The surface this nanobody covers on its target, an iron chaperone from Lactococcus, is mostly helical: a patch of hydrophobic side chains edged with charged ones, beside the end of the chain. All structures and binding effects described here are computed rather than measured.

Target sequence: MTAEDYYATLDSSQDPHVLALRKLIMENAQVEELIAWSMPTFKLKATGKNFLSIKATKKFVSLYIFQDKGGDSVQQEIIFDTFKDYAPSTGGGGQMITVRFDYKKNLPEQLLKDFIQFQVKAVTEK

Starting nanobody: QVQLVESGGGLVRTGGSLRLSCAASGSSSFILAFKWYRQAPGLQREWIATIKYLGGPKYASSVEGRFTGSRENEETVYLYLNNLEPEDTAVYYCEVSISRRRESYWGQGTQVTVSS

The two are predicted to dock like this:
């Protein structure tokens, strides 16, 4: 399955949010897109590590935000605060934060742009 | 490494206002957050505000509604102190948290004195 095959499976209720989210990621980070865990996964070119993943569900699109092993408590606090209205949760032993965008609500495009740029800096600057 | 300079302290009467600033310089490191603390004579250092790169500022209950934090740019933040009371007399300190580093950096402080 290619990333394009995944996106081709979306219905009309999912397309606007999922494709907009993909576009925001591609436009605001230097990434390689691939399929991992049966979903679009973006590796950051500068680090070679997983940066973000997208999962389309029936009611919402999930954004998976990858963290370094052990995490950074201040960075995690920022992510939770930024996305407080988008059902943030931790997973993968604290190595991943999930946020969720309901298809019935507007996608917060400016917030996502600002976050993607922040996250690139946070994981690449020494 | 990173150098912090707090400024804007001074003597002000009860009810007055001051603007404190914290400027970070030195390394090209990415600053995740600025935190403000204060220490009055004979008391322990008290956290009063956190100004994050993204998200809204957070405040201690003792100053909420009177103090307002803002970010000027990636390396400078302000703390606006309004409706100051003699109990706000303290040395005010800035601390930065830098991405991918577990260490914090501190400034030397700026004195705020509120007269009755």
């Amino acid at each position: 399955m290619t990333a394009e095959d995944y996106y081709a499976t979306l219905d009309s209720s999912q397309d606007p949010h999922v494709l907009a989210l993909r576009k925001l990621i591609m436009e605001n980070a230097q990434v390689e897109e691939l399929i991992a865990w049966s979903m679009p996964t973006f590796k950051l070119k500068a680090t070679g590590k997983n940066f973000l993943s997208i999962k389309a569900t029936k009611k919402f699109v999930s954004l998976y935000i990858f963290q370094d092993k052990g995490g950074d408590s201040v960075q995690q606090e920022i992510i939770f605060d930024t996305f407080k209205d988008y059902a943030p949760s931790t997973g993968g032993g604290g190595q991943m934060i999930t946020v969720r965008f309901d298809y019935k609500k507007n996608l917060p495009e400016q917030l996502l742009k600002d976050f993607i740029q922040f996250q690139v800096k946070a994981v690449t600057e020494k | 490494q990173v150098q912090l300079v707090e400024s804007g302290g001074g003597l002000v009467r009860t009810g007055g206002s001051l603007r404190l600033s914290c400027a970070a310089s030195g390394s090209s490191s990415f600053i995740l957050a600025f935190k403000w603390y204060r220490q009055a004579p004979g008391l322990q250092r008290e956290w009063i505000a956190t100004i994050k790169y993204l998200g809204g500022p957070k405040y201690a209950s003792s100053v909420e509604g009177r103090f307002t934090g803002s970010r000027e740019n990636e390396e400078t933040v302000y703390l606006y102190l309004n409706n100051l009371e003699p109990e706000d007399t303290a040395v005010y300190y800035c601390e930065v948290s830098i991405s991918r580093r577990r260490e914090s950096y501190w400034g030397q402080g700026t004195q705020v004195t509120v007269s009755s």

Numbering runs sequentially along each chain, not by an antibody scheme. Every swap is made in the binder, on the running best, which at first is the starting design.

The first trial combines F30D and Y53F. In CDR1, Phe30 lies against target Phe118, Lys121, Ala122 and Glu125, while Tyr53 in CDR2 also meets target Phe118. Following these swaps, how does the binder compare with the running best? It is predicted to bind far worse, and no reliable placement on the target emerges. Putting a charge beside a hydrophobic ring seems costlier than removing a hydroxyl, though the swaps are not tested separately.

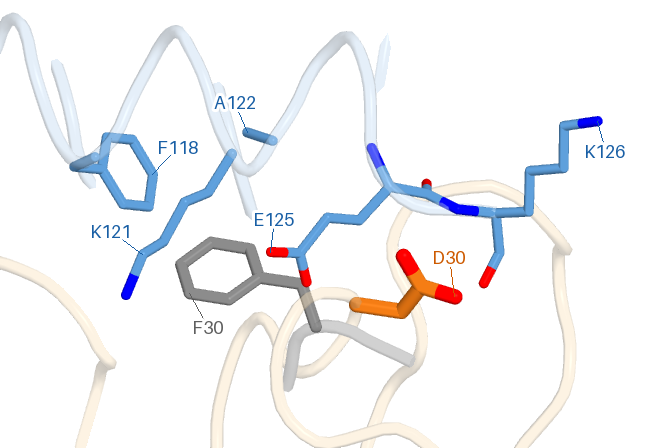
F30D is overlaid on the earlier pose near target Phe118, Lys121 and Ala122, with the old side chain gray, the new one orange and target residues blue. Throughout, dashed lines are the polar contacts of just the one model drawn; some don't hold up in repeat predictions, and the text doesn't count them.

Next come K52V, G56K and R102P. Lys52 rests on target Ile78 and forms a salt bridge with target Asp81, which Gly56 grazes; Arg102 skims target Gly70 and Gly71. Can this variant out-bind the running best? No, the prediction is roughly a tie. Val52 still meets target Ile78, while Lys56 and Pro102 make no lasting contact. The lost salt bridge therefore appears dispensable.

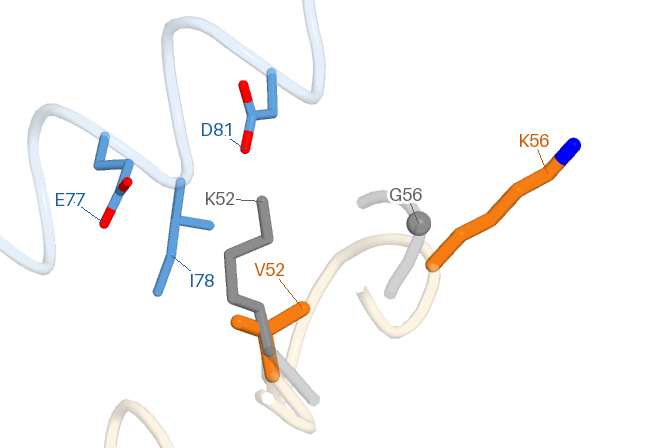
K52V and G56K are shown with target Glu77, Ile78 and Asp81.

In CDR3, S97N replaces a serine touching target Val74, and R100G an arginine touching target Val123. Does this variant enhance binding? Yes, predicted binding improves, and it becomes the running best. Asn97 stays against target Val74, and the Gly100 backbone hydrogen-bonds to target Asp72. Binder Phe30 and Ser99 also gain hydrogen bonds to the target backbone, at Glu125 and Ala122 respectively. Glycine's flexibility may let the loop settle, although Asn97 could share the credit.

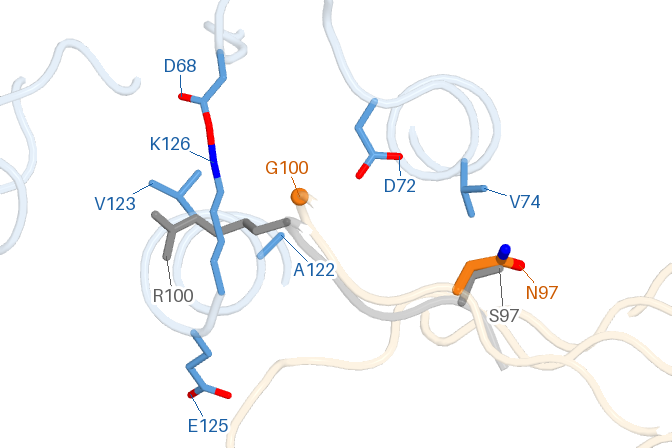
R100G and S97N appear with target Asp72, Val74, Ala122 and Val123.

The following trial makes S29V, Y53H and L54M. Ser29 brushes target Glu125 and Lys126, Tyr53 meets target Phe118, and Leu54 nestles among target Thr82, Asp114, Phe115 and Phe118. How does the binder now compare with the running best? Its computed binding is far worse, with no dependable pose. A more polar ring and a longer, unbranched side chain may fit the target's phenylalanines poorly.

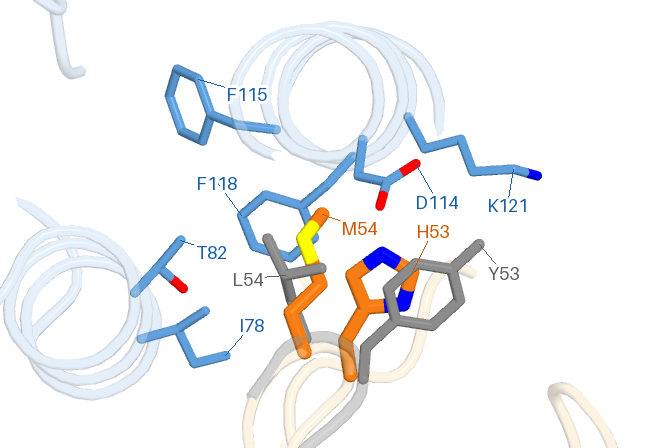
L54M and Y53H are laid onto the earlier pose beside target Thr82, Asp114, Phe115 and Phe118.

Now take S29N, S99G and G100S. Ser29 only grazes the target's tail, but Ser99 hydrogen-bonds to the backbone of target Ala122, and Gly100 to target Asp72. Can this variant out-bind the running best? No, it is predicted to fall far short, and its position is uncertain. Removing the hydroxyl at 99 while restricting the backbone at 100 plausibly undoes the CDR3 arrangement.

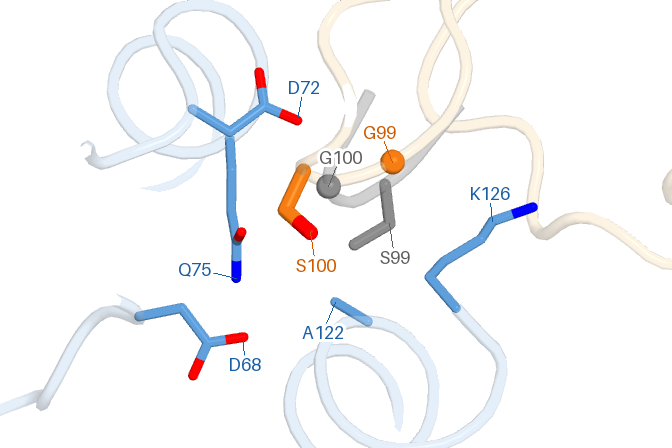
S99G and G100S are drawn with target Asp72, Gln75 and Ala122.

L54F enlarges the leucine beside target Phe115 and Phe118, while N97V replaces the asparagine on target Val74. Does the pair enhance binding? No, modelled binding drops sharply, leaving no trustworthy contacts to inspect. The leucine's niche may be too tight for a ring, though a branched valine could also disturb CDR3.

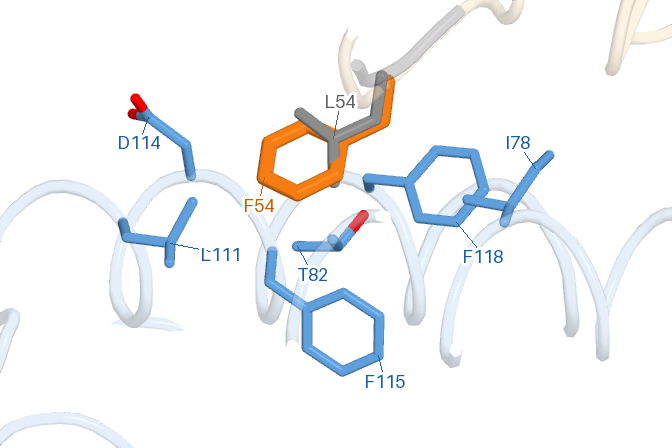
L54F is shown among target Ile78, Thr82, Phe115 and Phe118.

Y53W and L54Q alter neighbors that both touch target Phe118, with Leu54 also reaching target Thr82, Asp114 and Phe115. Following these swaps, how does binding compare with the running best? It is expected to be far weaker, and the binder finds no convincing seat. Glutamine brings an amide to a largely hydrophobic site, and tryptophan adds bulk; either could spoil the fit.

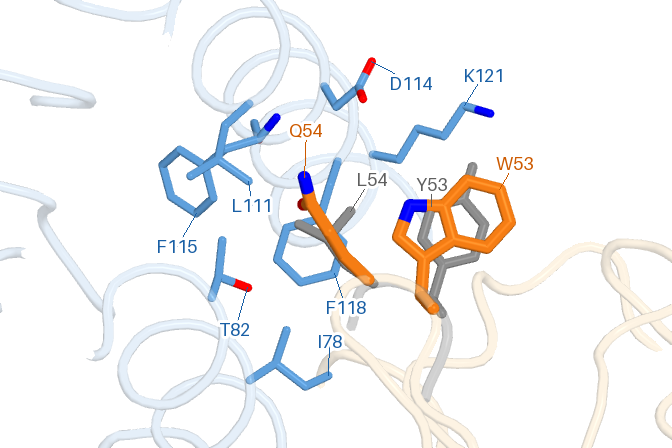
L54Q and Y53W are superimposed on the earlier pose near target Asp114, Phe115 and Phe118.

Consider K52Y with S99N. Lys52 contacts target Ile78 and pairs with target Asp81, while Ser99 bonds to the backbone of target Ala122. Can this variant out-bind the running best? Yes, by prediction it can, and both swaps are carried forward. Tyr52 lies along target Glu77, Ile78 and Asp81, hydrogen-bonding to Glu77, and Asn99 bonds to the target backbone at Ala122 and Glu125. Binder Lys35 gains a salt bridge to target Glu77, although Phe30 lets go of target Glu125 and Leu54 of target Thr82. The broad ring and added polar links probably outweigh those losses.

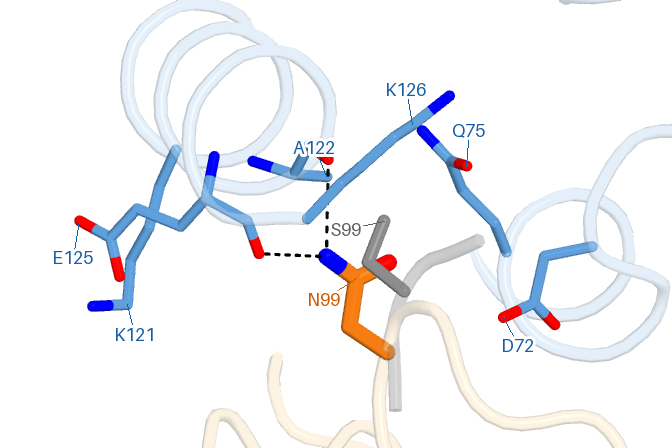
S99N appears with target Gln75, Ala122 and Glu125.

A33I and I98L change marginal contacts: Ala33 just reaches target Val74, and Ile98 target Asp72. Does this variant enhance binding? No, predicted binding is essentially unaltered, so neither swap is kept. Ile33 meets target Val74, Glu77 and Ile78, while Leu98 has no persistent partner. Binder Glu74 pairs with target Lys121, and Arg102 bonds to the backbone of target Gly71. The contacts do not explain why these additions bring no gain.

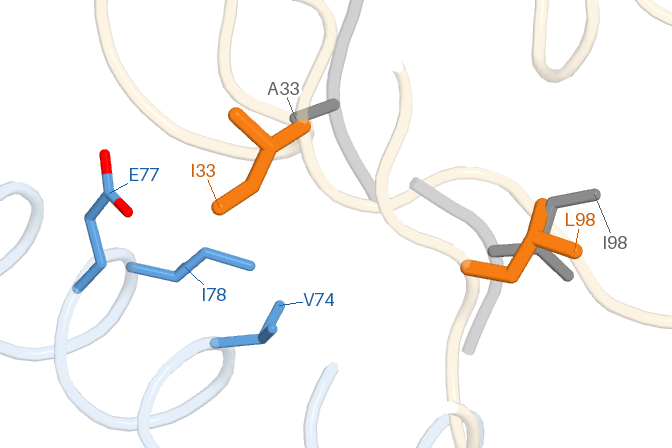
A33I and I98L are shown with target Val74, Glu77 and Ile78.

Another trial joins L32F, G56H and K58L. Leu32 sits among target Val74, Gln75, Ile78 and Phe118. Gly56 grazes target Asp81, with which Lys58 now forms a salt bridge, close to the like charge of target Lys84. How does the result compare with the running best? It is computed to bind far worse. The pose shifts: Phe32 moves toward target Thr82, Asp114 and Phe115, His56 meets target Gln110, and Leu58 loses touch. Lys35 parts from target Glu77, and Asn97 from target Val74. Perhaps the ring cannot fit the leucine's place and displaces the binder.

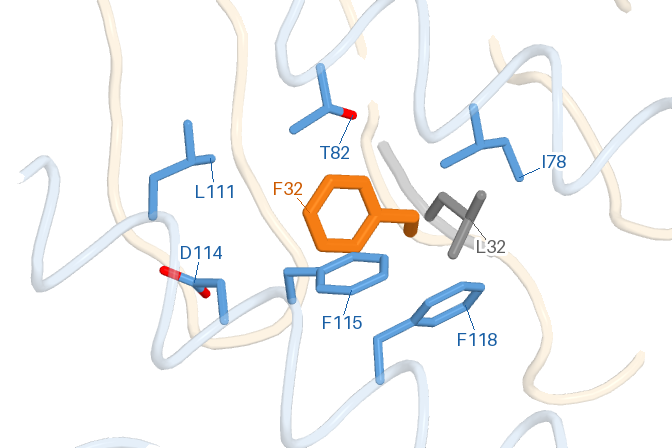
L32F is shown near target Ile78, Phe115 and Phe118, with the old binder laid onto the new pose.

K35Q replaces the lysine paired with target Glu77, and N99L the asparagine bonded to the target backbone at Ala122 and Glu125. Can this variant out-bind the running best? No, it falls far short in the prediction. Gln35 holds no stable contact, and Leu99 touches target Asp72, Gln75 and Ala122 without hydrogen bonding. Nonpolar contact seems a poor substitute for the lost polar links.

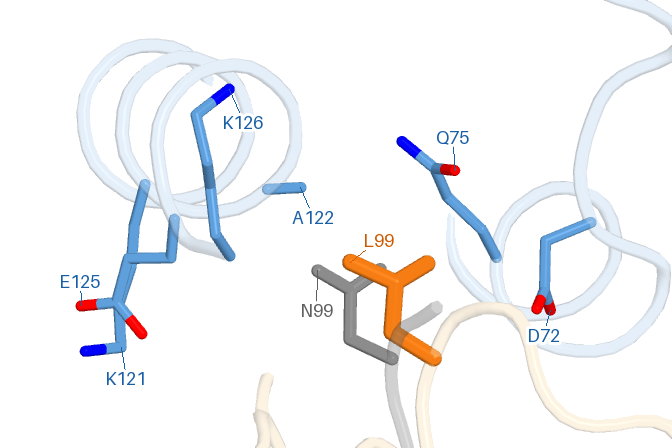
N99L is drawn beside target Asp72, Gln75, Ala122 and Glu125.

L32F, Y52T and N97D all face the same target helix. Leu32 touches its Val74, Gln75 and Ile78, Tyr52 its Glu77, Ile78 and Asp81, and Asn97 its Val74. Do these swaps enhance binding? No, they greatly reduce predicted binding, and no clear pose remains. Crowding at 32, lost coverage at 52 and a negative charge near an acidic stretch are all possible causes.

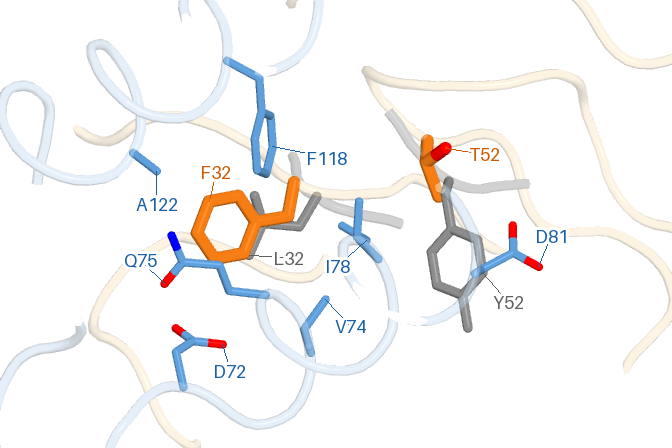
L32F and Y52T appear with target Val74, Ile78, Asp81 and Phe118.

Next, L54D accompanies G100L. Leu54 now lies against target Ile78, Asp114, Phe115 and Phe118, while Gly100 lightly touches target Asp72. How does this binder compare with the running best? It is predicted to bind far worse and cannot be placed reliably. Aspartate would face both hydrophobic rings and a like charge, and leucine may hinder the CDR3 turn.

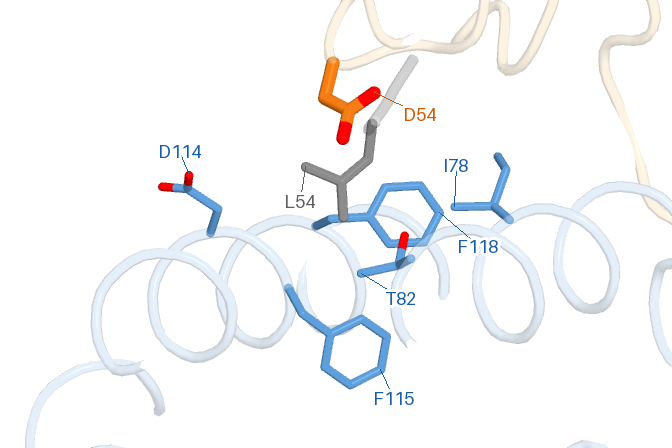
L54D is overlaid on the earlier pose among target Ile78, Asp114, Phe115 and Phe118.

F30L removes the ring resting on target Phe118, Lys121 and Ala122, while N99R replaces the amide bonded to the target backbone. Can this variant out-bind the running best? No, its modelled binding falls short. Leu30 keeps the same partners, and Arg99 hydrogen-bonds to target Gln75 and the backbone of target Ala122. However, the bond to target Glu125 disappears, Lys35 loses target Glu77, and Tyr52 leaves target Asp81, which together may account for the decline.

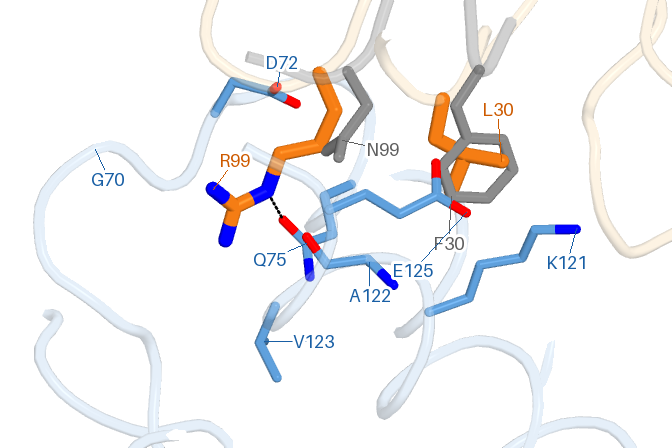
N99R and F30L are shown with target Gln75, Lys121, Ala122 and Glu125.

Now S29V, F30M and P57K come together. Neither Ser29 nor Pro57 consistently touches the target, whereas Phe30 meets its Phe118, Lys121 and Ala122. Does this variant enhance binding? Yes, it is predicted to, and it becomes the running best. Met30 keeps the ring's partners, while Val29 and Lys57 make no regular contact. Flexible methionine may fit more comfortably, but the unchanged contacts leave the gain unexplained.

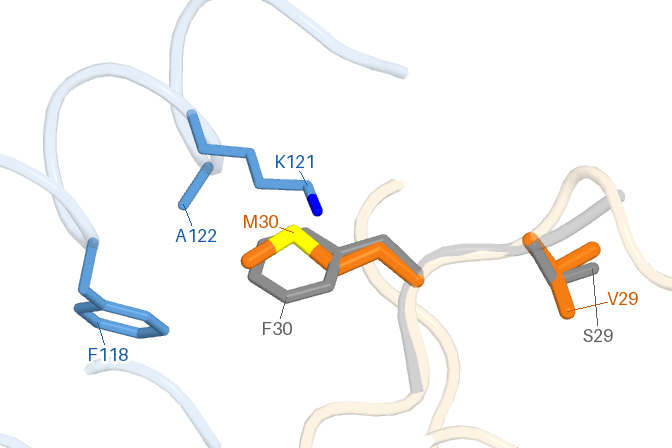
F30M and S29V are drawn with target Phe118, Lys121 and Ala122.

M30Q and L54Y change residues that share target Phe118, with Met30 also touching target Lys121 and Ala122, and Leu54 target Ile78, Asp114 and Phe115. Following these swaps, how does the binder compare with the running best? Computed binding is far worse, with no well-defined complex. Glutamine may be too polar for its site, or tyrosine too bulky for the leucine's niche.

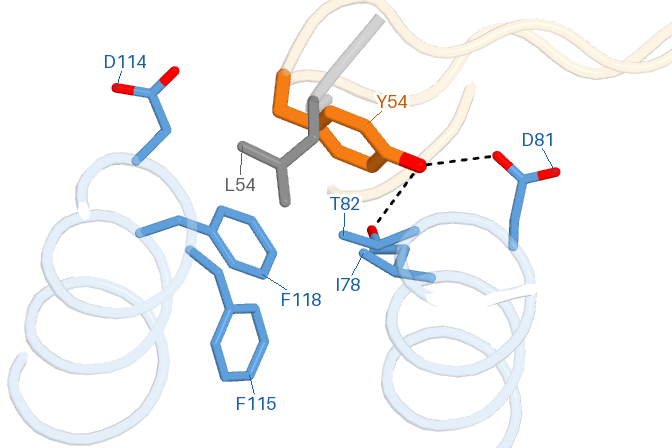
L54Y appears among target Ile78, Asp114, Phe115 and Phe118.

Take M30L, A33V and N99L. Met30 covers target Phe118, Lys121 and Ala122, Ala33 brushes target Val74, and Asn99 bonds to the backbone of target Ala122. Can this variant out-bind the running best? No, it is expected to fall far short. Leu30 merely grazes target Lys121, Leu99 touches target Ala122 and Glu125 without a hydrogen bond, and the binder's Lys35 salt bridge breaks. Val33 gains contact with target Val74 and Ile78, apparently too little to compensate.

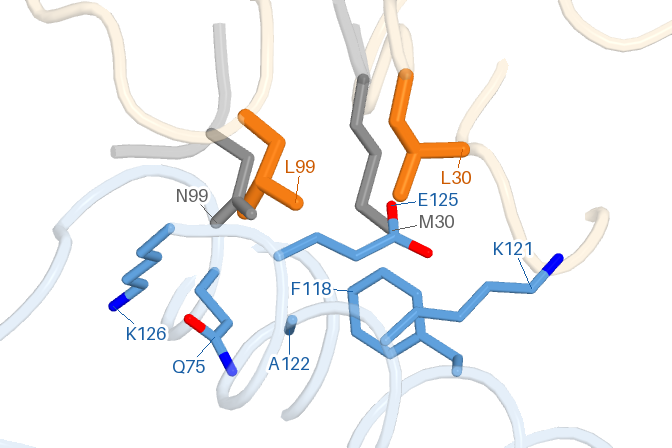
N99L and M30L are shown beside target Phe118, Lys121, Ala122 and Glu125.

L32T shortens the leucine among target Val74, Gln75, Ile78 and Phe118, while G100E replaces a glycine that now skims target Lys126. Does this variant enhance binding? No, predicted binding is much reduced. Thr32 scarcely reaches target Val74 and Ile78, although Glu100, Asn99 and the Met30 backbone all engage target Lys126. Contacts at the chain's end probably cannot make up for a gap in the hydrophobic center.

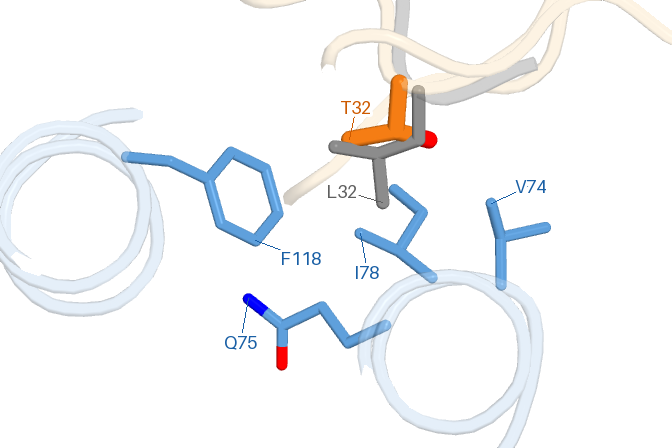
L32T is drawn with target Val74, Gln75, Ile78 and Phe118.

The best design overall carries S29V, F30M, K52Y, P57K, S97N, S99N and R100G. It is predicted to bind far better than the starting nanobody, and its modelled interface is a confident one.

Final sequence: QVQLVESGGGLVRTGGSLRLSCAASGSSVMILAFKWYRQAPGLQREWIATIYYLGGKKYASSVEGRFTGSRENEETVYLYLNNLEPEDTAVYYCEVNINGRRESYWGQGTQVTVSS

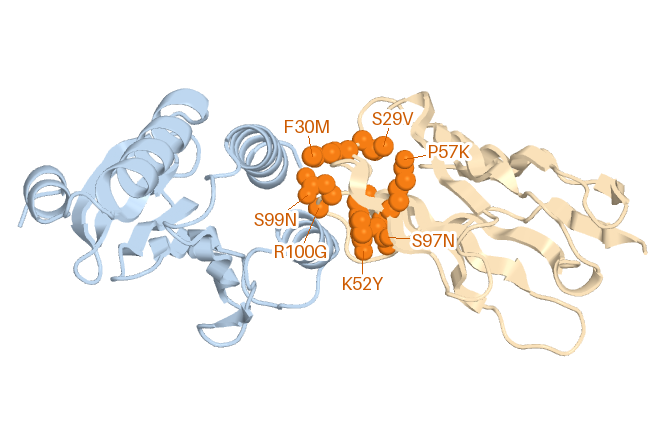
The whole final complex shows the target in pale blue and the binder in pale orange, with side chains that differ from the start as orange spheres.

For this target, the predictions favor a closely fitted hydrophobic center: binder Leu32 and Leu54 against target Ile78 and Phe118, flanked by aromatic Tyr53 and a nonpolar methionine or phenylalanine at 30. Around it they favor polar links, with binder Tyr52 and Lys35 engaging target Glu77, and binder Asn99 hydrogen-bonding to the backbone of target Ala122. CDR3 fares best with Asn97 against target Val74 and a flexible glycine at 100.

The predictions argue against resizing or adding polarity to the binder's leucines at 32 and 54, against polar residues or leucine at 30, against leucine at 99, and against giving position 100 a side chain again. Extra hydrophobic contact at 33 shows no evident benefit. Because every trial combines swaps, these preferences are inferences from the whole pattern, best supported at binder Leu32 and Leu54, where every replacement accompanies a large predicted loss.